# A helical minibinder against a STAS domain

The target is a STAS domain-containing protein from bacteria of the Bacteroidota/Chlorobiota group.

Target sequence: MMVSHQNAKAASIQLGTNVLGGADAVEFSTLVRELGDKGVTTLVIDMSNVQIMNSSGLGMLVASLSTMRKFGGTVKFAAVPEKVQTLLTMTHLNSVFQMYPTTQEALDSQ

The site is largely helical. Target residues L58, V62, M90, L93 and V96 offer a hydrophobic surface, interspersed with polar groups from S55, S66, R69, T91 and H92. The binder has 66 residues and three helices.

Starting sequence: DIEELKEKLLKLVDRFGRYVLGRLKNNPDFTEEEAADYFRRYNSSMREIVKNSDEEELRELIEEFE

Modelled complex:
Amino acid sequence: MMVSHQNAKAASIQLGTNVLGGADAVEFSTLVRELGDKGVTTLVIDMSNVQIMNSSGLGMLVASLSTMRKFGGTVKFAAVPEKVQTLLTMTHLNSVFQMYPTTQEALDSQ
Amino acid sequence: DIEELKEKLLKLVDRFGRYVLGRLKNNPDFTEEEAADYFRRYNSSMREIVKNSDEEELRELIEEFE
């Protein structure tokens, strides 16, 4: 996972190729909390490298909403692959997250 | 057998739905009614999918939700 800051209040996390939960979920959760502690209130999840995601991976992203909300912030998705879009639609989570074609567009939507 | 796969998948689907429900209930951007409505719609949709799935599709979905 790679973090980029646009400014003091906006950051992005680029996910790896396999988003399956487990140890990655712990690392992700820690990172989201750390960003919130530093004042980030707009978090963009960049999925451009994602090839495989399962429900456990999706669950960790759902948890990030709660974490960011504690800091008065929000979570946005960018570059969501077709397979992930299918998973979001099947699980009815496509209406829960704001999605953008690119990370820059998501960051600019502040 | 196919009924055993359906039973296994329904348990996994329920586990995920309850996890999401808990997260939405703890998020003040969602009312209790909105969270419950999500859970109802999710369960209804997934039960229909399980009902209409063949053995290969069931095994694939189990892997997805496992």

All structures and binding outcomes here come from prediction rather than experiment. Each design is made from and compared with the reference, the best sequence so far.

## F16->L

Binder F16, on the first helix, rests against target S55, L58, T91 and L93. With leucine, computed binding goes down sharply. No reliable complex is predicted, suggesting that a smaller, branched side chain cannot fill the space the ring occupies.

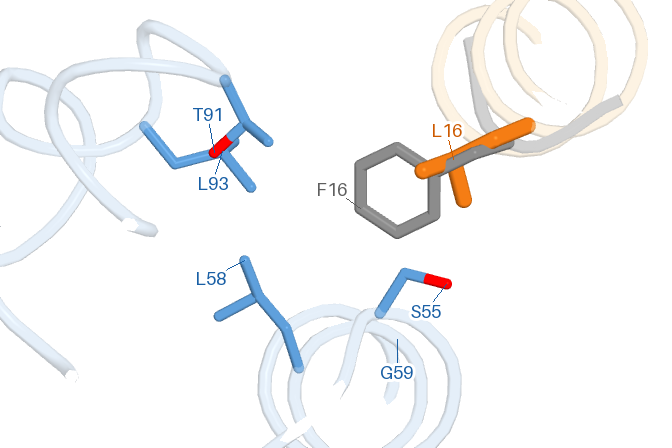
F16->L overlaid on the reference pose near target S55, L58, T91 and L93, with the old side chain gray, the new orange and target residues blue. In every panel, a dashed line is a polar contact in that particular model; only those that persist from model to model count as bonds in the text.

## E64->H

On the third helix, binder E64 touches target L87 and hydrogen-bonds to S55 through its backbone. The histidine design ranks far lower. Its placement is uncertain; perhaps the ring fits poorly where the two backbones meet.

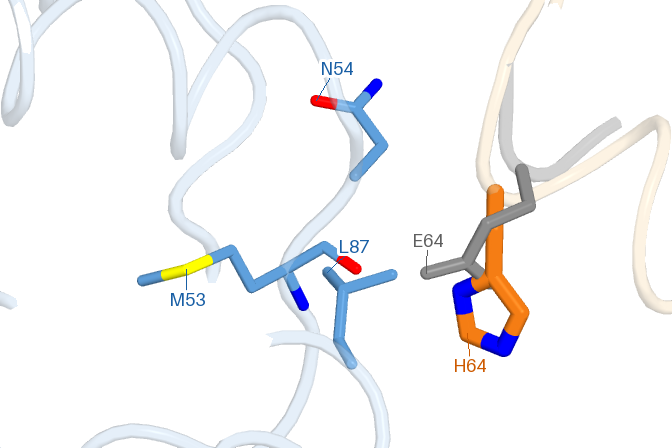
E64->H beside target M53, N54 and L87.

## Y19->H

Binder Y19, on the first helix, lies over target G59 and hydrogen-bonds to its backbone. Histidine makes the design much less likely to bind, by the model. No convincing pose emerges. Glycine leaves an open patch on a helix, which the smaller, more polar ring may cover inadequately.

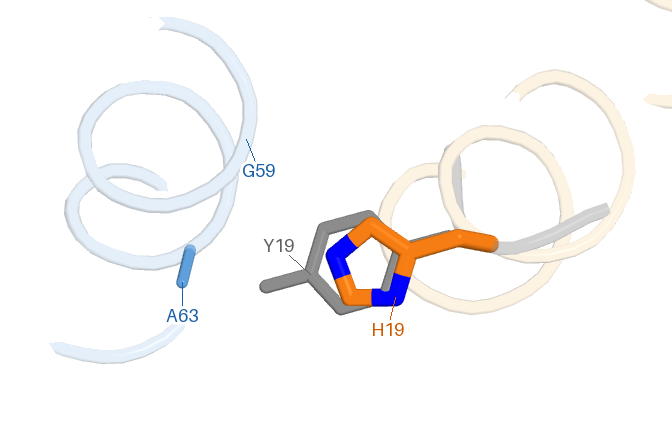
Y19->H overlaid on the reference pose near target G59 and A63.

## D29->E

In the loop after the first helix, binder D29 forms a salt bridge with target R69. Glutamate underperforms in silico. Both bridge and packing persist, so the contacts do not explain the loss, though a longer chain may cost more to hold still.

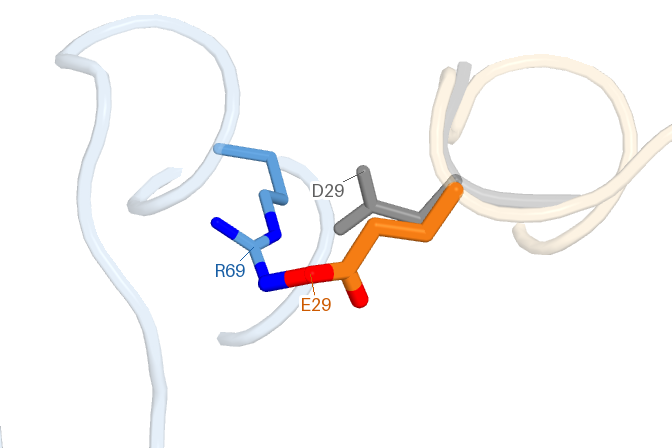
D29->E opposite target R69.

## E66->I

The binder's last residue, E66, only grazes target S56. The predicted effect of isoleucine is strongly negative. The binder no longer docks with confidence, which so slight a contact cannot explain; the chain end may prefer a polar residue.

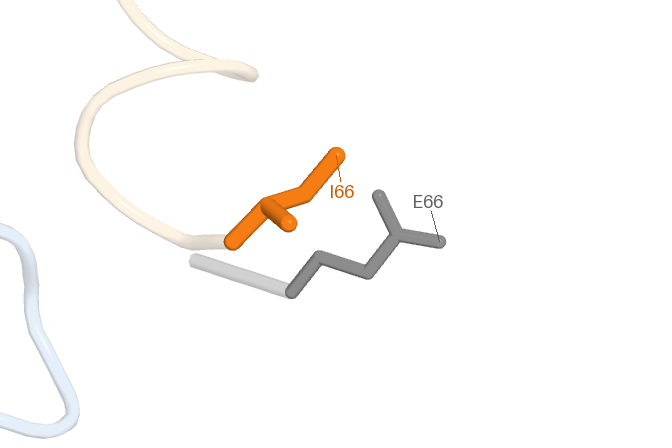
E66->I, with no target residue near enough to draw.

## F65->N

Binder F65 ends the third helix against target S55, M90 and T91, its backbone hydrogen-bonded to S55. Asparagine ranks far below the reference. It yields no dependable pose, plausibly because a small amide cannot replace a broad nonpolar contact.

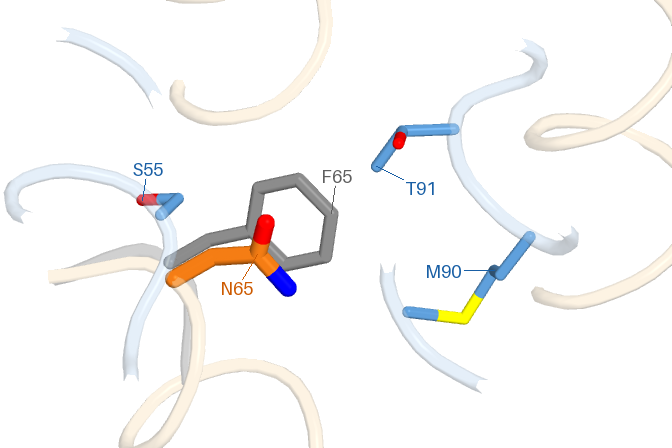
F65->N overlaid on the reference pose near target S55, M90 and T91.

## N27->D

Binder loop residue N27 brushes target L65, S66 and R69. With aspartate, computed binding is essentially unchanged, and N27 stays. The carboxylate does form a salt bridge with R69, but may add little because binder D29 already pairs with that charge.

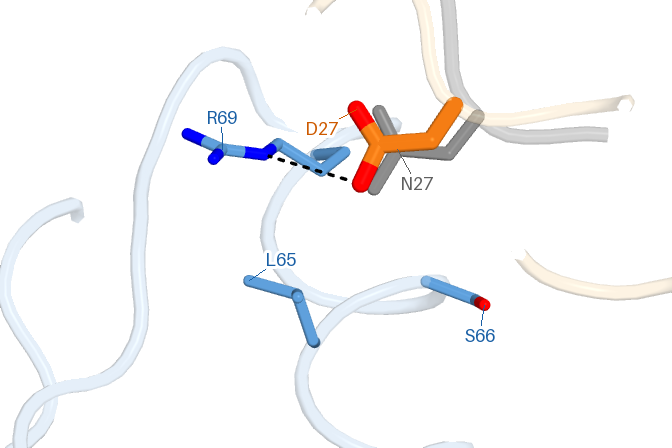
N27->D near target L65, S66 and R69.

## F16->N

Asparagine replaces the binder ring that meets target S55, L58, T91 and L93. The design underperforms badly in silico. No trustworthy arrangement is found, consistent with losing bulk and bringing a polar amide up to two leucines.

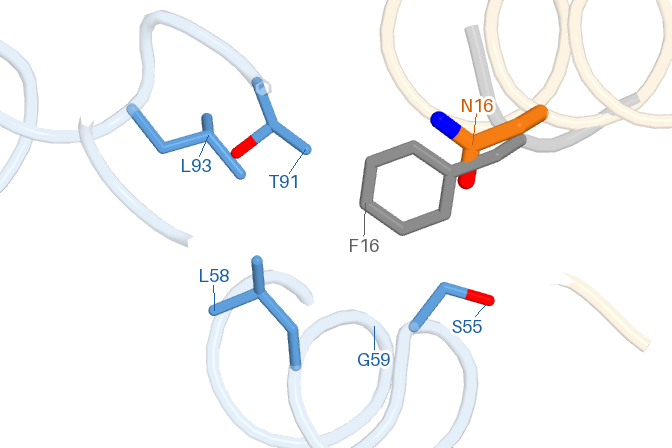
F16->N overlaid on the reference pose near target S55, L58, T91 and L93.

## R23->E

Binder R23, on the first helix, leans on target V62 and A63. The glutamate design ranks higher and becomes the reference. E23 keeps both contacts and adds hydrogen bonds to target S66, one involving backbone. These bonds may account for the gain, as may the removal of a positive charge in the neighborhood of target R69.

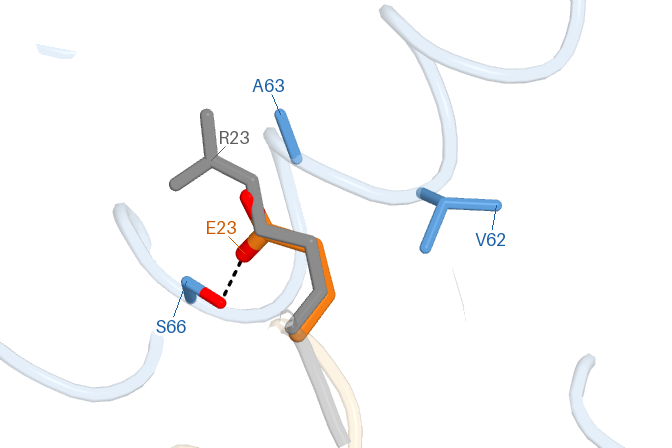
R23->E beside target V62, A63 and S66.

## E64->I

With E23 carried forward, isoleucine replaces binder E64, the neighbor of target S55 and L87. The predicted effect is neutral, and E64 is retained. The backbone bonds to S55 survive while the L87 contact is lost. The main chain seems to matter more than the charge here, although the earlier histidine result suggests limits on side-chain shape.

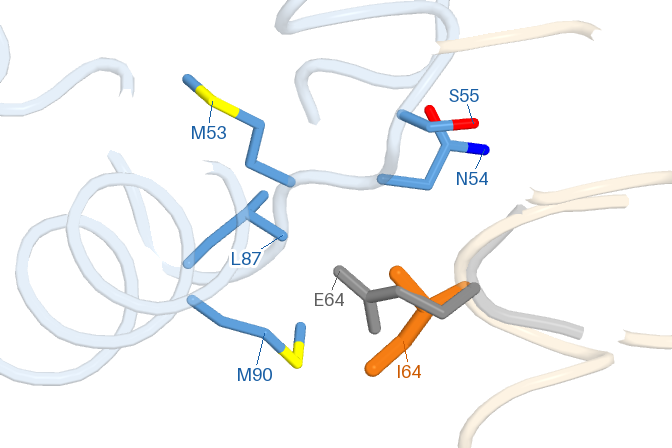
E64->I among target M53, N54, S55, L87 and M90.

## R41->E

Binder R41, on the second helix, has only marginal contact with target H92. On reversing its charge, computed binding goes down steeply. Glutamate touches H92 just as lightly, so direct contacts give no explanation. Longer-range electrostatics or the binder's own stability may be involved.

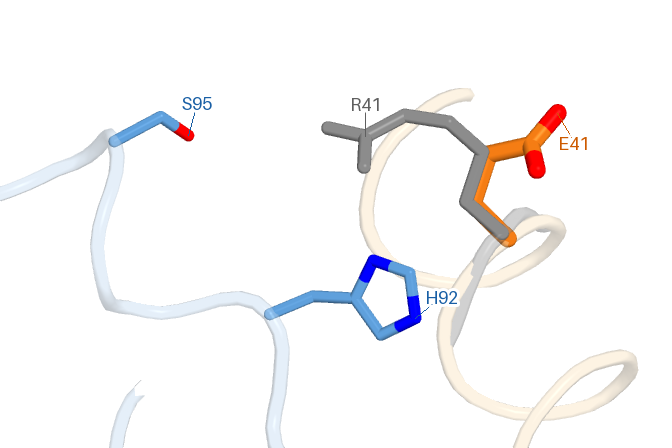
R41->E near target H92 and S95.

## R41->H

Histidine replaces the same binder arginine at the fringe of target H92. This design is far less likely to bind, by the model. Contact with H92 remains faint, and the pose shifts. Together, the two substitutions suggest that arginine's length or charge supports the interface indirectly.

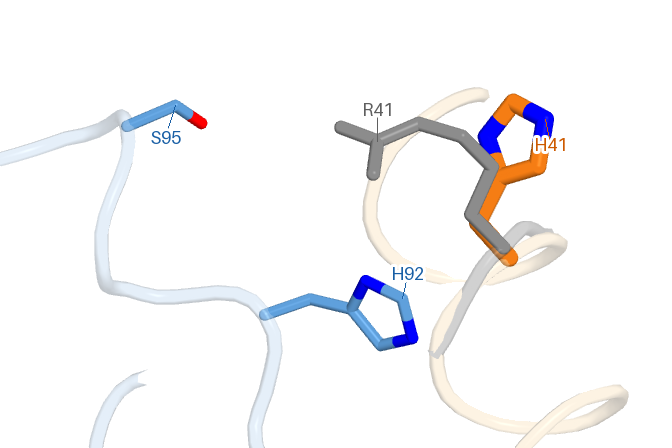
R41->H near target H92 and S95.

## F16->Y

Tyrosine adds a hydroxyl to binder F16, which sits among target S55, L58, T91 and L93. The design ranks much lower. It cannot be placed reliably, perhaps because the hydroxyl finds neither room nor a partner. All three substitutions point to a snug, nonpolar fit for phenylalanine.

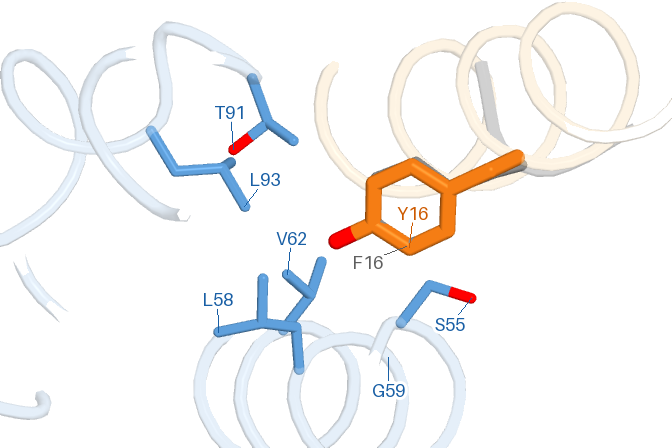
F16->Y among target S55, L58, V62, T91 and L93.

## Y38->W

On the second helix, binder Y38 contacts target H92 and L93 and hydrogen-bonds to the backbone of T91. Tryptophan outperforms it in silico and joins E23 in the reference. W38 preserves the packing and bonds to the backbone of both T91 and H92, while binder Y19 loses its bond to target G59. The larger indole probably suits this end of the target helix well enough to outweigh that loss.

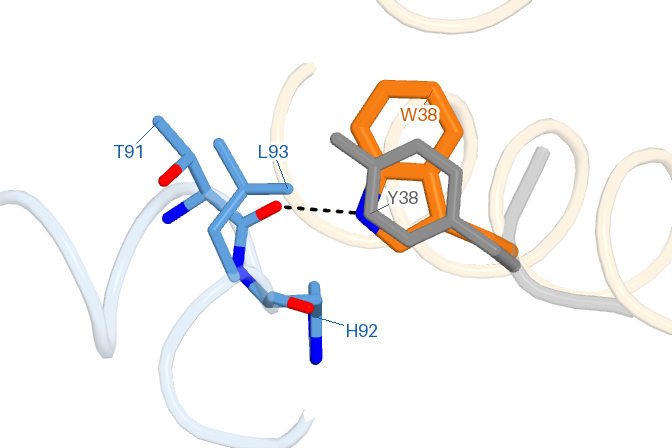
Y38->W against target T91, H92 and L93.

## Y19->F

Binder Y19 now covers target G59 without a hydrogen bond. Phenylalanine ranks about level with it, and tyrosine stays. The new ring covers G59 too, implying that the hydroxyl is dispensable in this background and that histidine earlier lacked sufficient nonpolar surface.

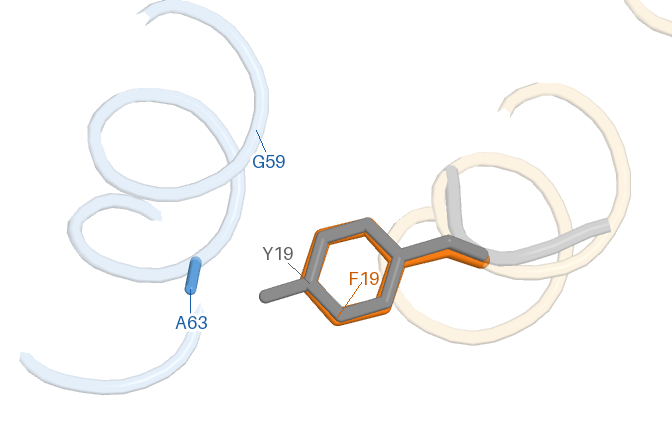
Y19->F beside target G59 and A63.

## D29->N

Asparagine removes the charge with which binder D29 pairs with target R69. The predicted effect is negative, so D29 remains. A hydrogen bond and packing replace the salt bridge, and binder Y19 regains its bond to target G59, apparently without compensating. Since glutamate also ranks lower, the position seems to need both negative charge and short reach.

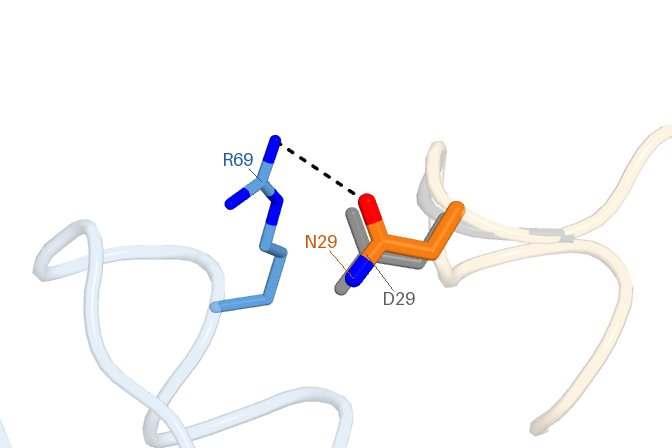
D29->N opposite target R69.

## What the target asks of a binder

The best design is R23->E + Y38->W, which ranks far higher than the start and has a confidently predicted interface.

Final sequence: DIEELKEKLLKLVDRFGRYVLGELKNNPDFTEEEAADWFRRYNSSMREIVKNSDEEELRELIEEFE

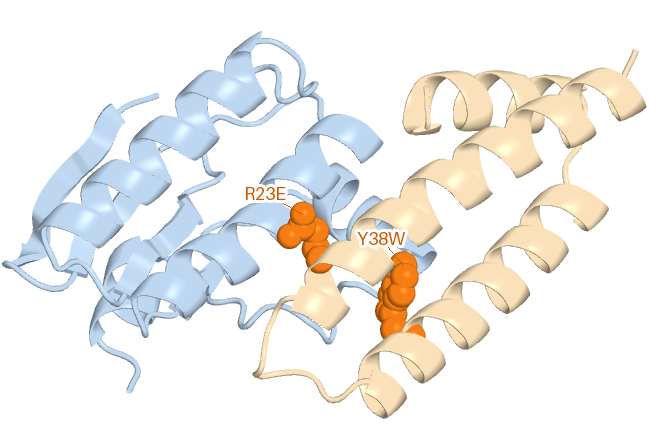
The final complex, with the target pale blue, the binder pale orange and the mutated side chains E23 and W38 as orange spheres.

The predictions favor an aromatic center on the binder: phenylalanine at 16 against target L58 and L93, tyrosine or phenylalanine at 19 over G59, tryptophan at 38 along T91 to L93, and phenylalanine at 65 beside M90. Binder M46, I49 and L61 also surround target M90, though their roles are untested.

Around this center, they favor glutamate at binder position 23 for target S66, aspartate at 29 for target R69, and a backbone at 64 and 65 that can bond to target S55. They argue against smaller or more polar replacements for the central rings, and against lengthening or neutralizing D29. Histidine at 64 is also disfavored. Binder R41 and E66 are best kept, since even residues with little direct contact can matter greatly to predicted binding.